Engineer: The target is the SIS domain of the uncharacterized protein RP505 from Rickettsia prowazekii: IIEFLLSFKGRIILTGIGKSGYIARKIAASFSSTGMPSFYLHPAEASHGDLGMITRNDLVMMLSNSGETKELFNIIEYCNNSSIKIAAMTMNKNSTLAKRSDFLLKIPECQEASLIGTPTISSLIMLSLGDAIMTVIHEERGF

The starting nanobody, numbered sequentially along its chain, is: DVQLQASGGGSVQAGGSLRLSCVASQNILEIGINGWYRQVPGSQRERVALIYRFFAFYAGSVEGRFTISRDNAKNSIYLQMNNLKPEDSAVYYCRASRGRNYWGQGTQVTVSS

Predicted complex (target, then binder):
Amino acid sequence: IIEFLLSFKGRIILTGIGKSGYIARKIAASFSSTGMPSFYLHPAEASHGDLGMITRNDLVMMLSNSGETKELFNIIEYCNNSSIKIAAMTMNKNSTLAKRSDFLLKIPECQEASLIGTPTISSLIMLSLGDAIMTVIHEERGF
Amino acid sequence: DVQLQASGGGSVQAGGSLRLSCVASQNILEIGINGWYRQVPGSQRERVALIYRFFAFYAGSVEGRFTISRDNAKNSIYLQMNNLKPEDSAVYYCRASRGRNYWGQGTQVTVSS
């Protein structure tokens, strides 16, 4: 992913639903603030004709802990049929999303260590990974 | 000034393993972007593996075979290279970045078929 993004001249479209949607929005804003043109696309809005906005010059980064989020399947099929590259951010390397993607950003499975549960930890890891990508690309470009 | 000392190179047959080490003279490896690069004479230096905080990023050609790690107590980063191939032969350089770029002197890795 890093080598691809360093030479990449297109837009990064982030998508996800629910909590992953909030994370995708934050990452898109961070990418844009550092000169990586990016925006969020909601899966439901894509299904209502917004898929045509996605071109071969784009990278679609999809966030799904399970990698089986049904709301993403139409976007996955569209990108595959149109030869648009997909980057998957997921905990499940064997998922539909991971297997149908060009780049896998595997999130470690978080072991339960607190009474509150896993959603907070996985969300922090996804945000941290987005920040790490942004920081590495920015530094490697020599700003 | 910070100095990086790279070691662990050598000659090995294909399928073998080597572990590269890079020791920093000061504690700069915890916060910055650190990594391993390699260069074959006449070619540009290629990124092999980067580590930033808890995340590692690998070149596609080495993913699944190489592992980068950091030991903050020893001011060191490592590159474990498994299932080596002749195309992995190069001079390997470590890098630390914390506002400035610091490079090690390089260590030769030679993989014979």

Analyst: All structures and binding outcomes here are predicted, not measured.

Engineer: Does F55Y/S97V retain, exceed or fall short of the starting design's binding?

Analyst: It is predicted to fall short. In CDR2, Phe55 lies against target Ile125, Ser128, Leu129 and Ala132. Tyrosine stays there, but hydrogen-bonds to the Ile125 backbone instead of packing against that residue. In CDR3, valine cannot keep Ser97's hydrogen bond to target Glu139. Either replacement could be responsible, and the starting design remains the parent.

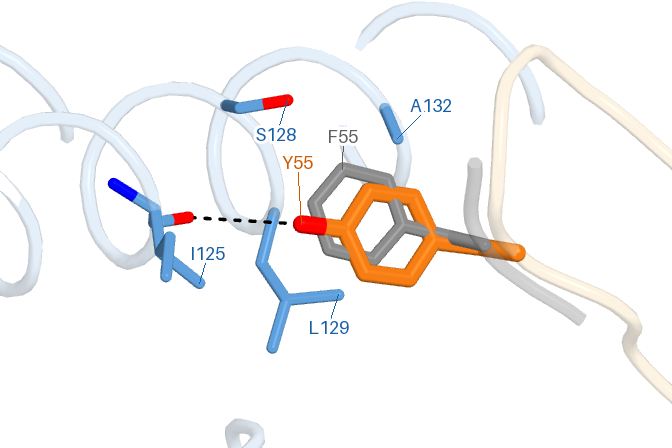
F55Y beside target Ile125, Ser128, Leu129 and Ala132, with the old side chain gray, the new one orange and target residues blue. These views use one predicted model apiece and draw its polar contacts as dashes; some don't hold up in repeat predictions, and the text doesn't count them.

Engineer: Is binding enhanced by Y52I/F55Y/R95G/S97T?

Analyst: No, predicted binding is greatly diminished, with no reliable placement on the target. In the parent, CDR2's Tyr52 covers target Ala132, Thr135 and Val136, while CDR3's Arg95 forms a salt bridge with target Glu140. Losing that ring and that charge may both hurt.

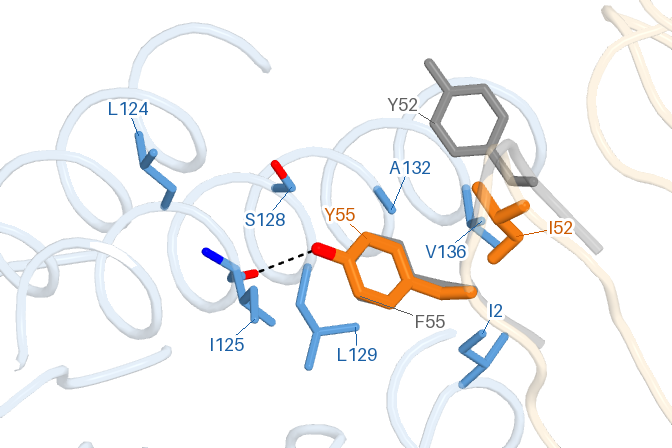
F55Y and Y52I with target Ile125, Leu129, Ala132 and Val136.

Engineer: Can you tell me whether I33V/L50M/F57L/S97A damages the interface?

Analyst: Yes, binding is expected to suffer badly, and no dependable complex emerges. The parent's Ile33, in CDR1, meets target Thr135, Val136 and Glu139. In CDR2, Leu50 meets target Glu140, and Phe57 meets target Ile2, Leu129 and Ile133. Leucine may fill that last, hydrophobic patch poorly, though its effect isn't isolated.

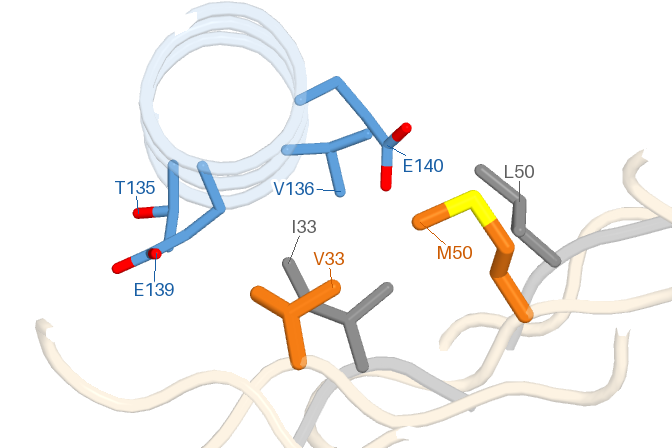
I33V and L50M with target Thr135, Val136, Glu139 and Glu140.

Engineer: Does F57A/S97G retain, exceed or fall short of the parent's binding?

Analyst: It falls far short in the prediction, leaving its position uncertain. Alanine removes the Phe57 ring from the hydrophobic patch, and glycine removes the hydroxyl that bonds to target Glu139. Lost nonpolar packing is a plausible cause, possibly compounded by a looser CDR3.

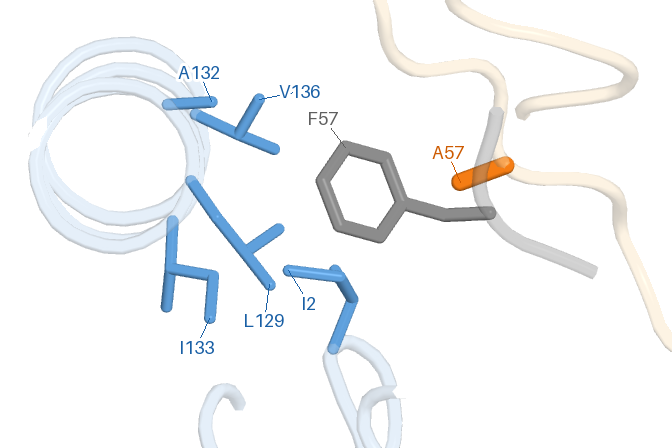
F57A with target Ile2, Leu129 and Ile133.

Engineer: Does I33M/L50F/Y52Q/F55I enhance binding?

Analyst: No, modelled binding drops sharply, without a trustworthy arrangement to inspect. Binder Tyr52 and Phe55 both lose the rings they lay around target Ala132. Its tiny side chain leaves room for broad, flat partners, which glutamine and isoleucine may imitate poorly.

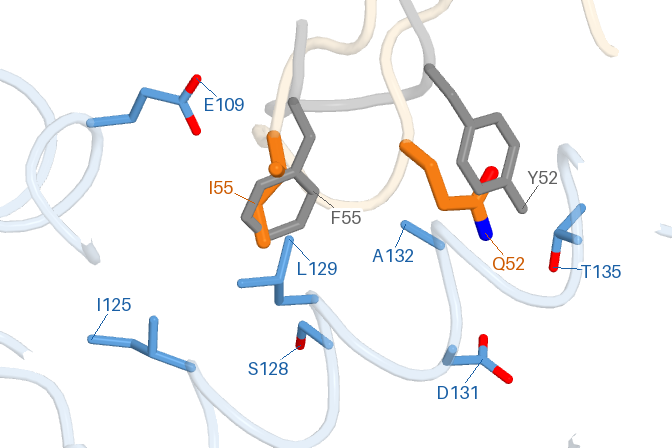
F55I and Y52Q with target Ile125, Leu129, Ala132 and Thr135.

Engineer: Would F55W/S97K damage the interface?

Analyst: No, it is predicted to benefit binding, and this candidate becomes the parent. Trp55 keeps phenylalanine's contacts, reaches target Pro108 and hydrogen-bonds to target Ser128, as its larger ring system and NH group allow. Lys97 rests against target Glu139 in place of serine's hydrogen bond. Binder Tyr37, Arg95 and Trp103 also gain contact with target Phe143. Tryptophan's reach is an appealing explanation, but lysine may contribute.

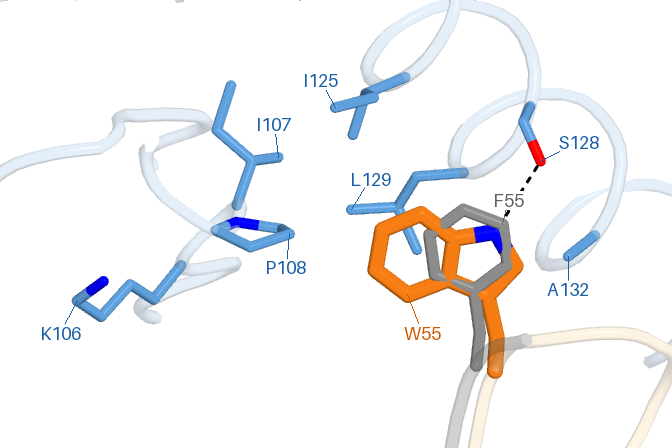
F55W with target Pro108, Ile125, Ser128, Leu129 and Ala132.

Engineer: How does F57M/R95S compare with this parent?

Analyst: Its computed binding falls far short. Met57 touches target Ile2 and Val136 but gives up the ring's contacts with Leu129, Ala132 and Ile133. Ser95 loses arginine's salt bridge to target Glu140 and its packing against Phe143. Binder Lys97 now pairs with Glu140, apparently without making up the difference.

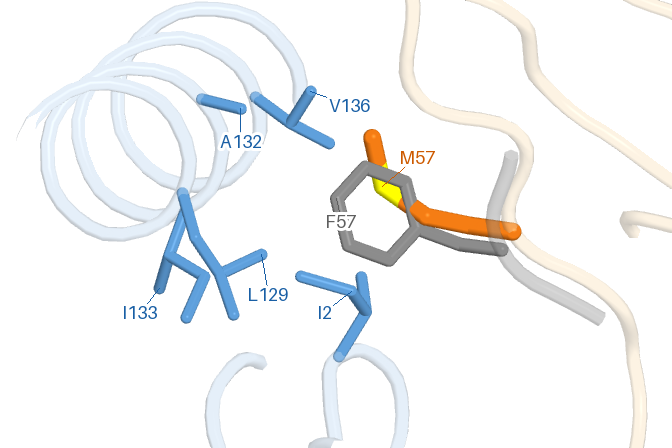
F57M with target Ile2, Leu129, Ala132, Ile133 and Val136.

Engineer: Is binding enhanced by I33L/Y52M?

Analyst: No, it is predicted to be diminished. Leu33 keeps target Val136 but trades Thr135 and Glu139 for Glu140. Met52 keeps target Ala132 and Thr135 but loses Val136. Both remain hydrophobic, so the trouble may be their shape against this helix. A new salt bridge from binder Lys97 to Glu139 doesn't rescue the candidate.

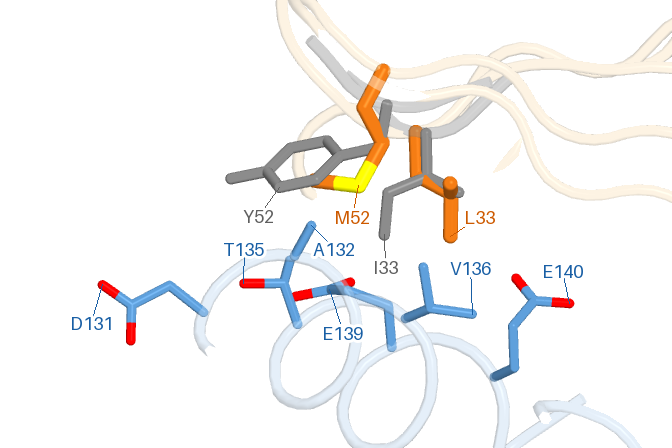
I33L and Y52M with target Ala132, Thr135, Val136, Glu139 and Glu140.

Engineer: Can you tell me whether F57M/K97Y harms the interface?

Analyst: Yes, predicted binding suffers severely, and the nanobody has no convincing placement. Flexible methionine again replaces the Phe57 ring, while tyrosine removes a positive charge beside target Glu139. The repeated drop casts suspicion on F57M, although it has a companion replacement each time.

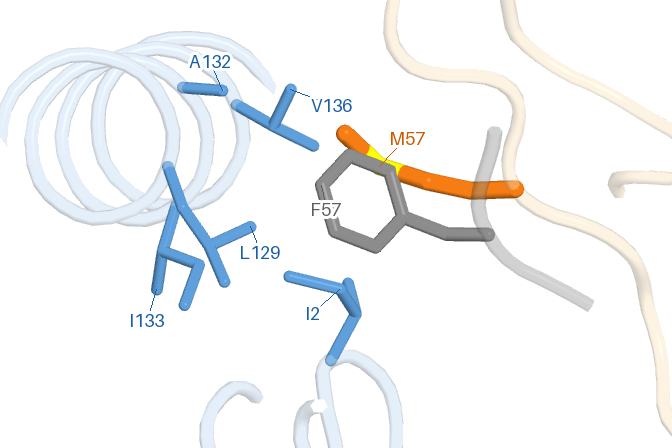
F57M with target Ile2, Leu129 and Ile133.

Engineer: Does L50M/Y52F/W55F/F57I match, exceed or fall short of the parent?

Analyst: It falls far short in predicted binding, with no settled geometry. This candidate alters the Leu50 contact with target Glu140 and removes Tyr52's hydroxyl, Trp55's bond to target Ser128 and Phe57's ring. Hydrophobic character alone seems insufficient in CDR2.

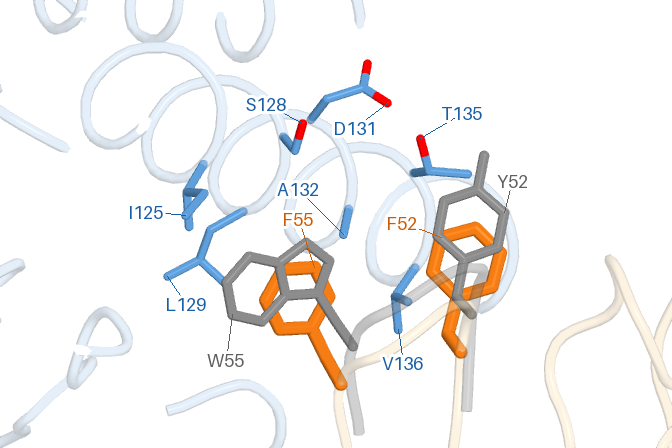
W55F and Y52F with target Ser128, Leu129, Ala132 and Thr135.

Engineer: Is binding enhanced by I33R/Y52F/F57Y/R95P?

Analyst: No, it is computed to be much diminished, and the new contacts are unresolved. Arg33 brings charge toward target Val136, and Tyr57 brings a hydroxyl to a nonpolar patch. Pro95 cannot pair with target Glu140 and may distort the base of CDR3. Any of these could matter.

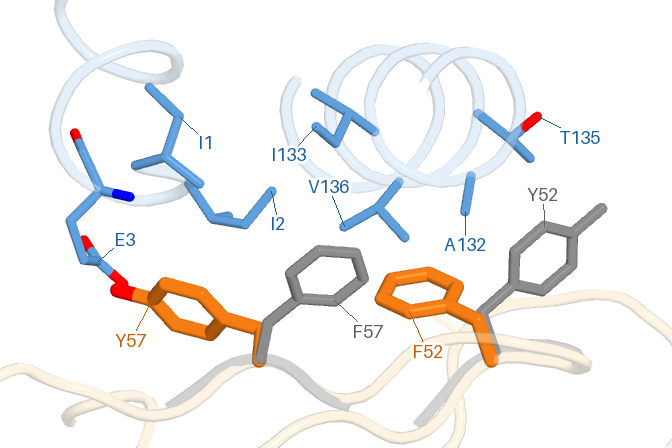
F57Y and Y52F, overlaid on the parent's pose, with target Ile2, Ala132, Ile133 and Val136.

Engineer: Would L50V/Y52G/F54H/F57I damage the interface?

Analyst: Yes, binding is expected to suffer greatly, with no credible docking. In the parent, CDR2's Phe54 only grazes target Ser128. The likelier costs are shortening Leu50 and stripping the Tyr52 and Phe57 rings from the target helix around Ala132.

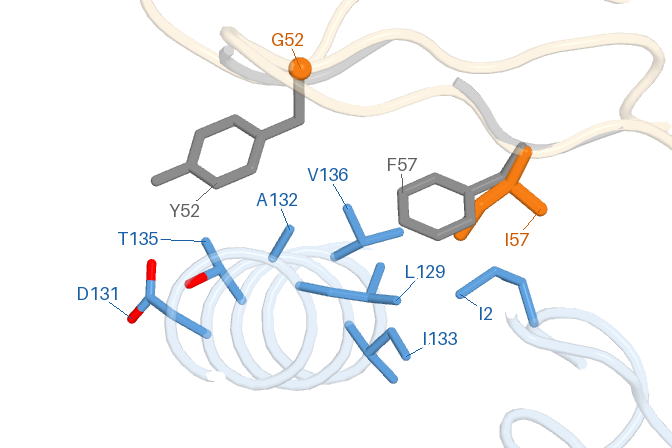
F57I and Y52G, overlaid on the parent's pose, with target Leu129, Ala132, Ile133 and Thr135.

Engineer: Where does L50Y/Y52F/W55L/R95H stand against the parent?

Analyst: Far short in modelled binding, and its structure on the target is uncertain. Tyr50 may crowd target Glu140, while mostly neutral histidine is a poor substitute for Arg95's charge. Leu55 also offers less surface than tryptophan and no side-chain bond to target Ser128. These effects can't be separated.

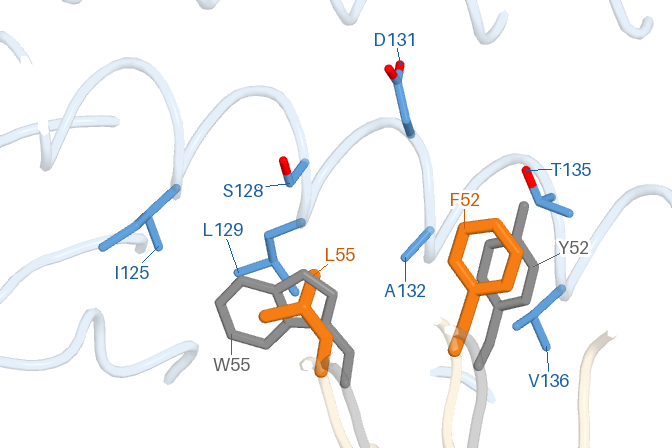
W55L and Y52F with target Ile125, Ser128, Ala132 and Thr135.

Engineer: Is binding enhanced by I31K/I33V?

Analyst: Yes, predicted binding is enhanced, and this becomes the parent. In CDR1, position 31 has no stable target contact before or after. Val33 keeps isoleucine's branching near the backbone and its contacts with target Thr135, Val136 and Glu139. Elsewhere, binder Arg53 gains a salt bridge to target Asp131, and binder Lys97 bonds to the Glu139 backbone. The benefit may be indirect, or reflect added positive charge near an acidic surface.

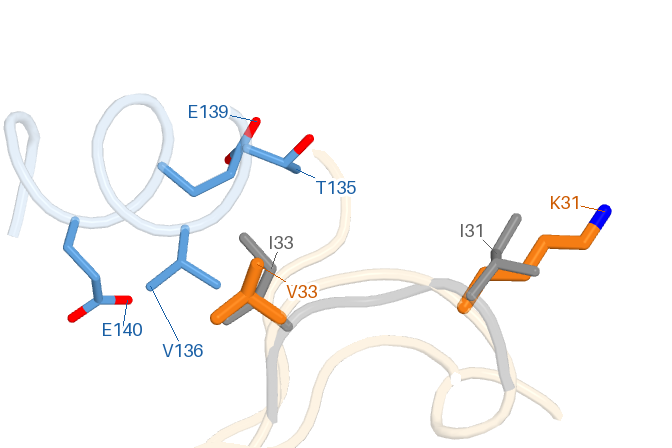
I33V and I31K with target Thr135, Val136, Glu139 and Glu140.

Engineer: Can you tell me whether G32T/R53E/W55F/N101E damages the interface?

Analyst: No, binding is expected to hold, and the parent stays. Glu53 loses CDR2's salt bridge to target Asp131, and Phe55 loses target Pro108 and the Ser128 hydrogen bond. Positions 32 in CDR1 and 101 in CDR3 make no lasting contact. Binder Arg98 and Gly99 newly engage target Glu139, perhaps offsetting the losses.

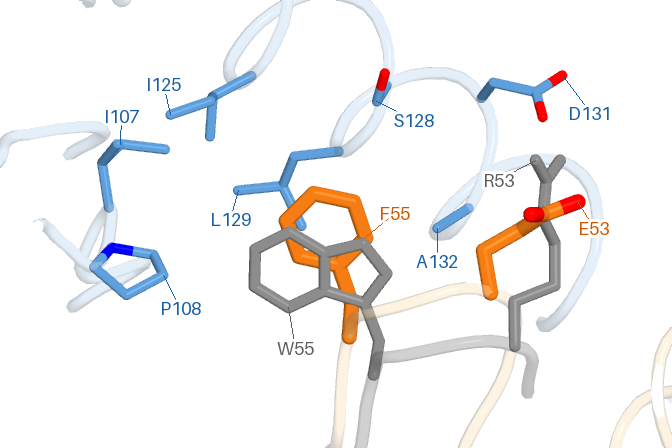
W55F and R53E with target Pro108, Ser128 and Asp131.

Engineer: Does R53Q/F54I retain, exceed or fall short of the parent's binding?

Analyst: It is predicted to retain it, and isn't carried forward. Gln53 only brushes target Ser128 and Asp131, and position 54 has no steady contact either way. The lost Arg53 salt bridge therefore seems dispensable, perhaps because water competes for those charges.

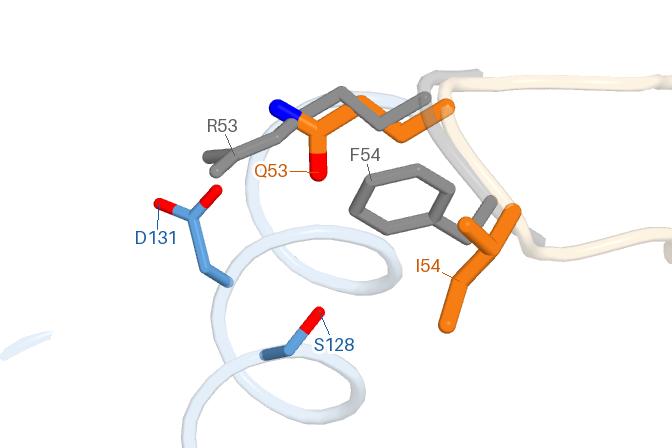
R53Q and F54I with target Ser128 and Asp131.

Engineer: Is binding enhanced by G32T/F54I/R100Q/N101Q?

Analyst: Yes, computed binding is enhanced, making this the parent. None of these positions, spread across the three CDRs, holds a target contact before or after. Binder Phe57 exchanges target Ala132 for Ile1, and the binder's Gly99 backbone bonds to target Glu139. The loops may settle differently, but the contacts don't clearly explain the gain.

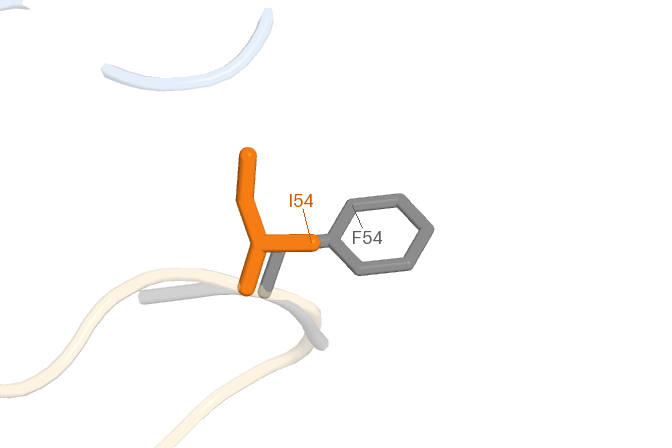
F54I, with no target residue close enough to be drawn.

Engineer: Would R53Q/W55F damage the interface?

Analyst: No, predicted binding holds, and the parent is kept. Gln53 gives up the salt bridge to target Asp131. Phe55 loses target Pro108 and the hydrogen bond, yet still covers Ile125, Ser128, Leu129 and Ala132. That shared aromatic packing may matter more than tryptophan's extra contacts.

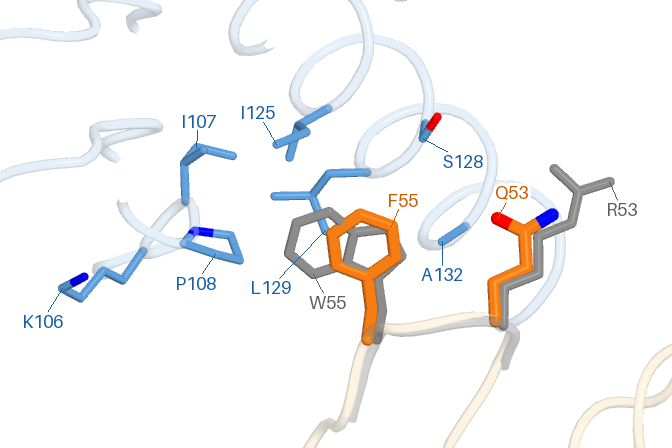
W55F and R53Q with target Pro108, Ile125, Ser128, Leu129 and Ala132.

Engineer: Which design is best overall?

Analyst: The one carrying I31K/G32T/I33V/F54I/F55W/S97K/R100Q/N101Q, which has a confidently modelled interface and is predicted to bind far better than the start. Its sequence is: DVQLQASGGGSVQAGGSLRLSCVASQNILEKTVNGWYRQVPGSQRERVALIYRIWAFYAGSVEGRFTISRDNAKNSIYLQMNNLKPEDSAVYYCRAKRGQQYWGQGTQVTVSS

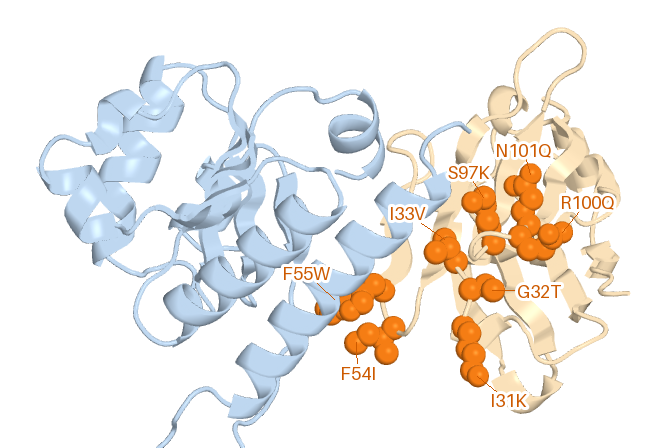
The final complex, with the target pale blue, the binder pale orange and side chains that differ from the start as orange spheres.

Engineer: What does this target want from a binder?

Analyst: The predictions favor aromatic CDR2 residues on its largely hydrophobic helical face: Phe57 against target Ile2, Leu129, Ile133 and Val136, Tyr52 over target Ala132 and Thr135, and tryptophan or phenylalanine at 55 beside target Ile125 and Leu129. Valine or isoleucine at binder position 33 fits against target Val136.

They also favor positive charges and hydrogen-bond donors around the neighboring glutamates. Binder Arg95 and framework Tyr37 and Arg47 engage target Glu140, with binder Leu50 alongside, while binder Lys97, Arg98 and the Gly99 backbone engage target Glu139. Framework residues, including Trp103, pack against target Phe143.

Binder positions 53 and 54 appear tolerant. The predictions argue against replacing Phe57, Tyr52, Arg95 or Leu50: every candidate that does so fares worse, although each also carries other replacements.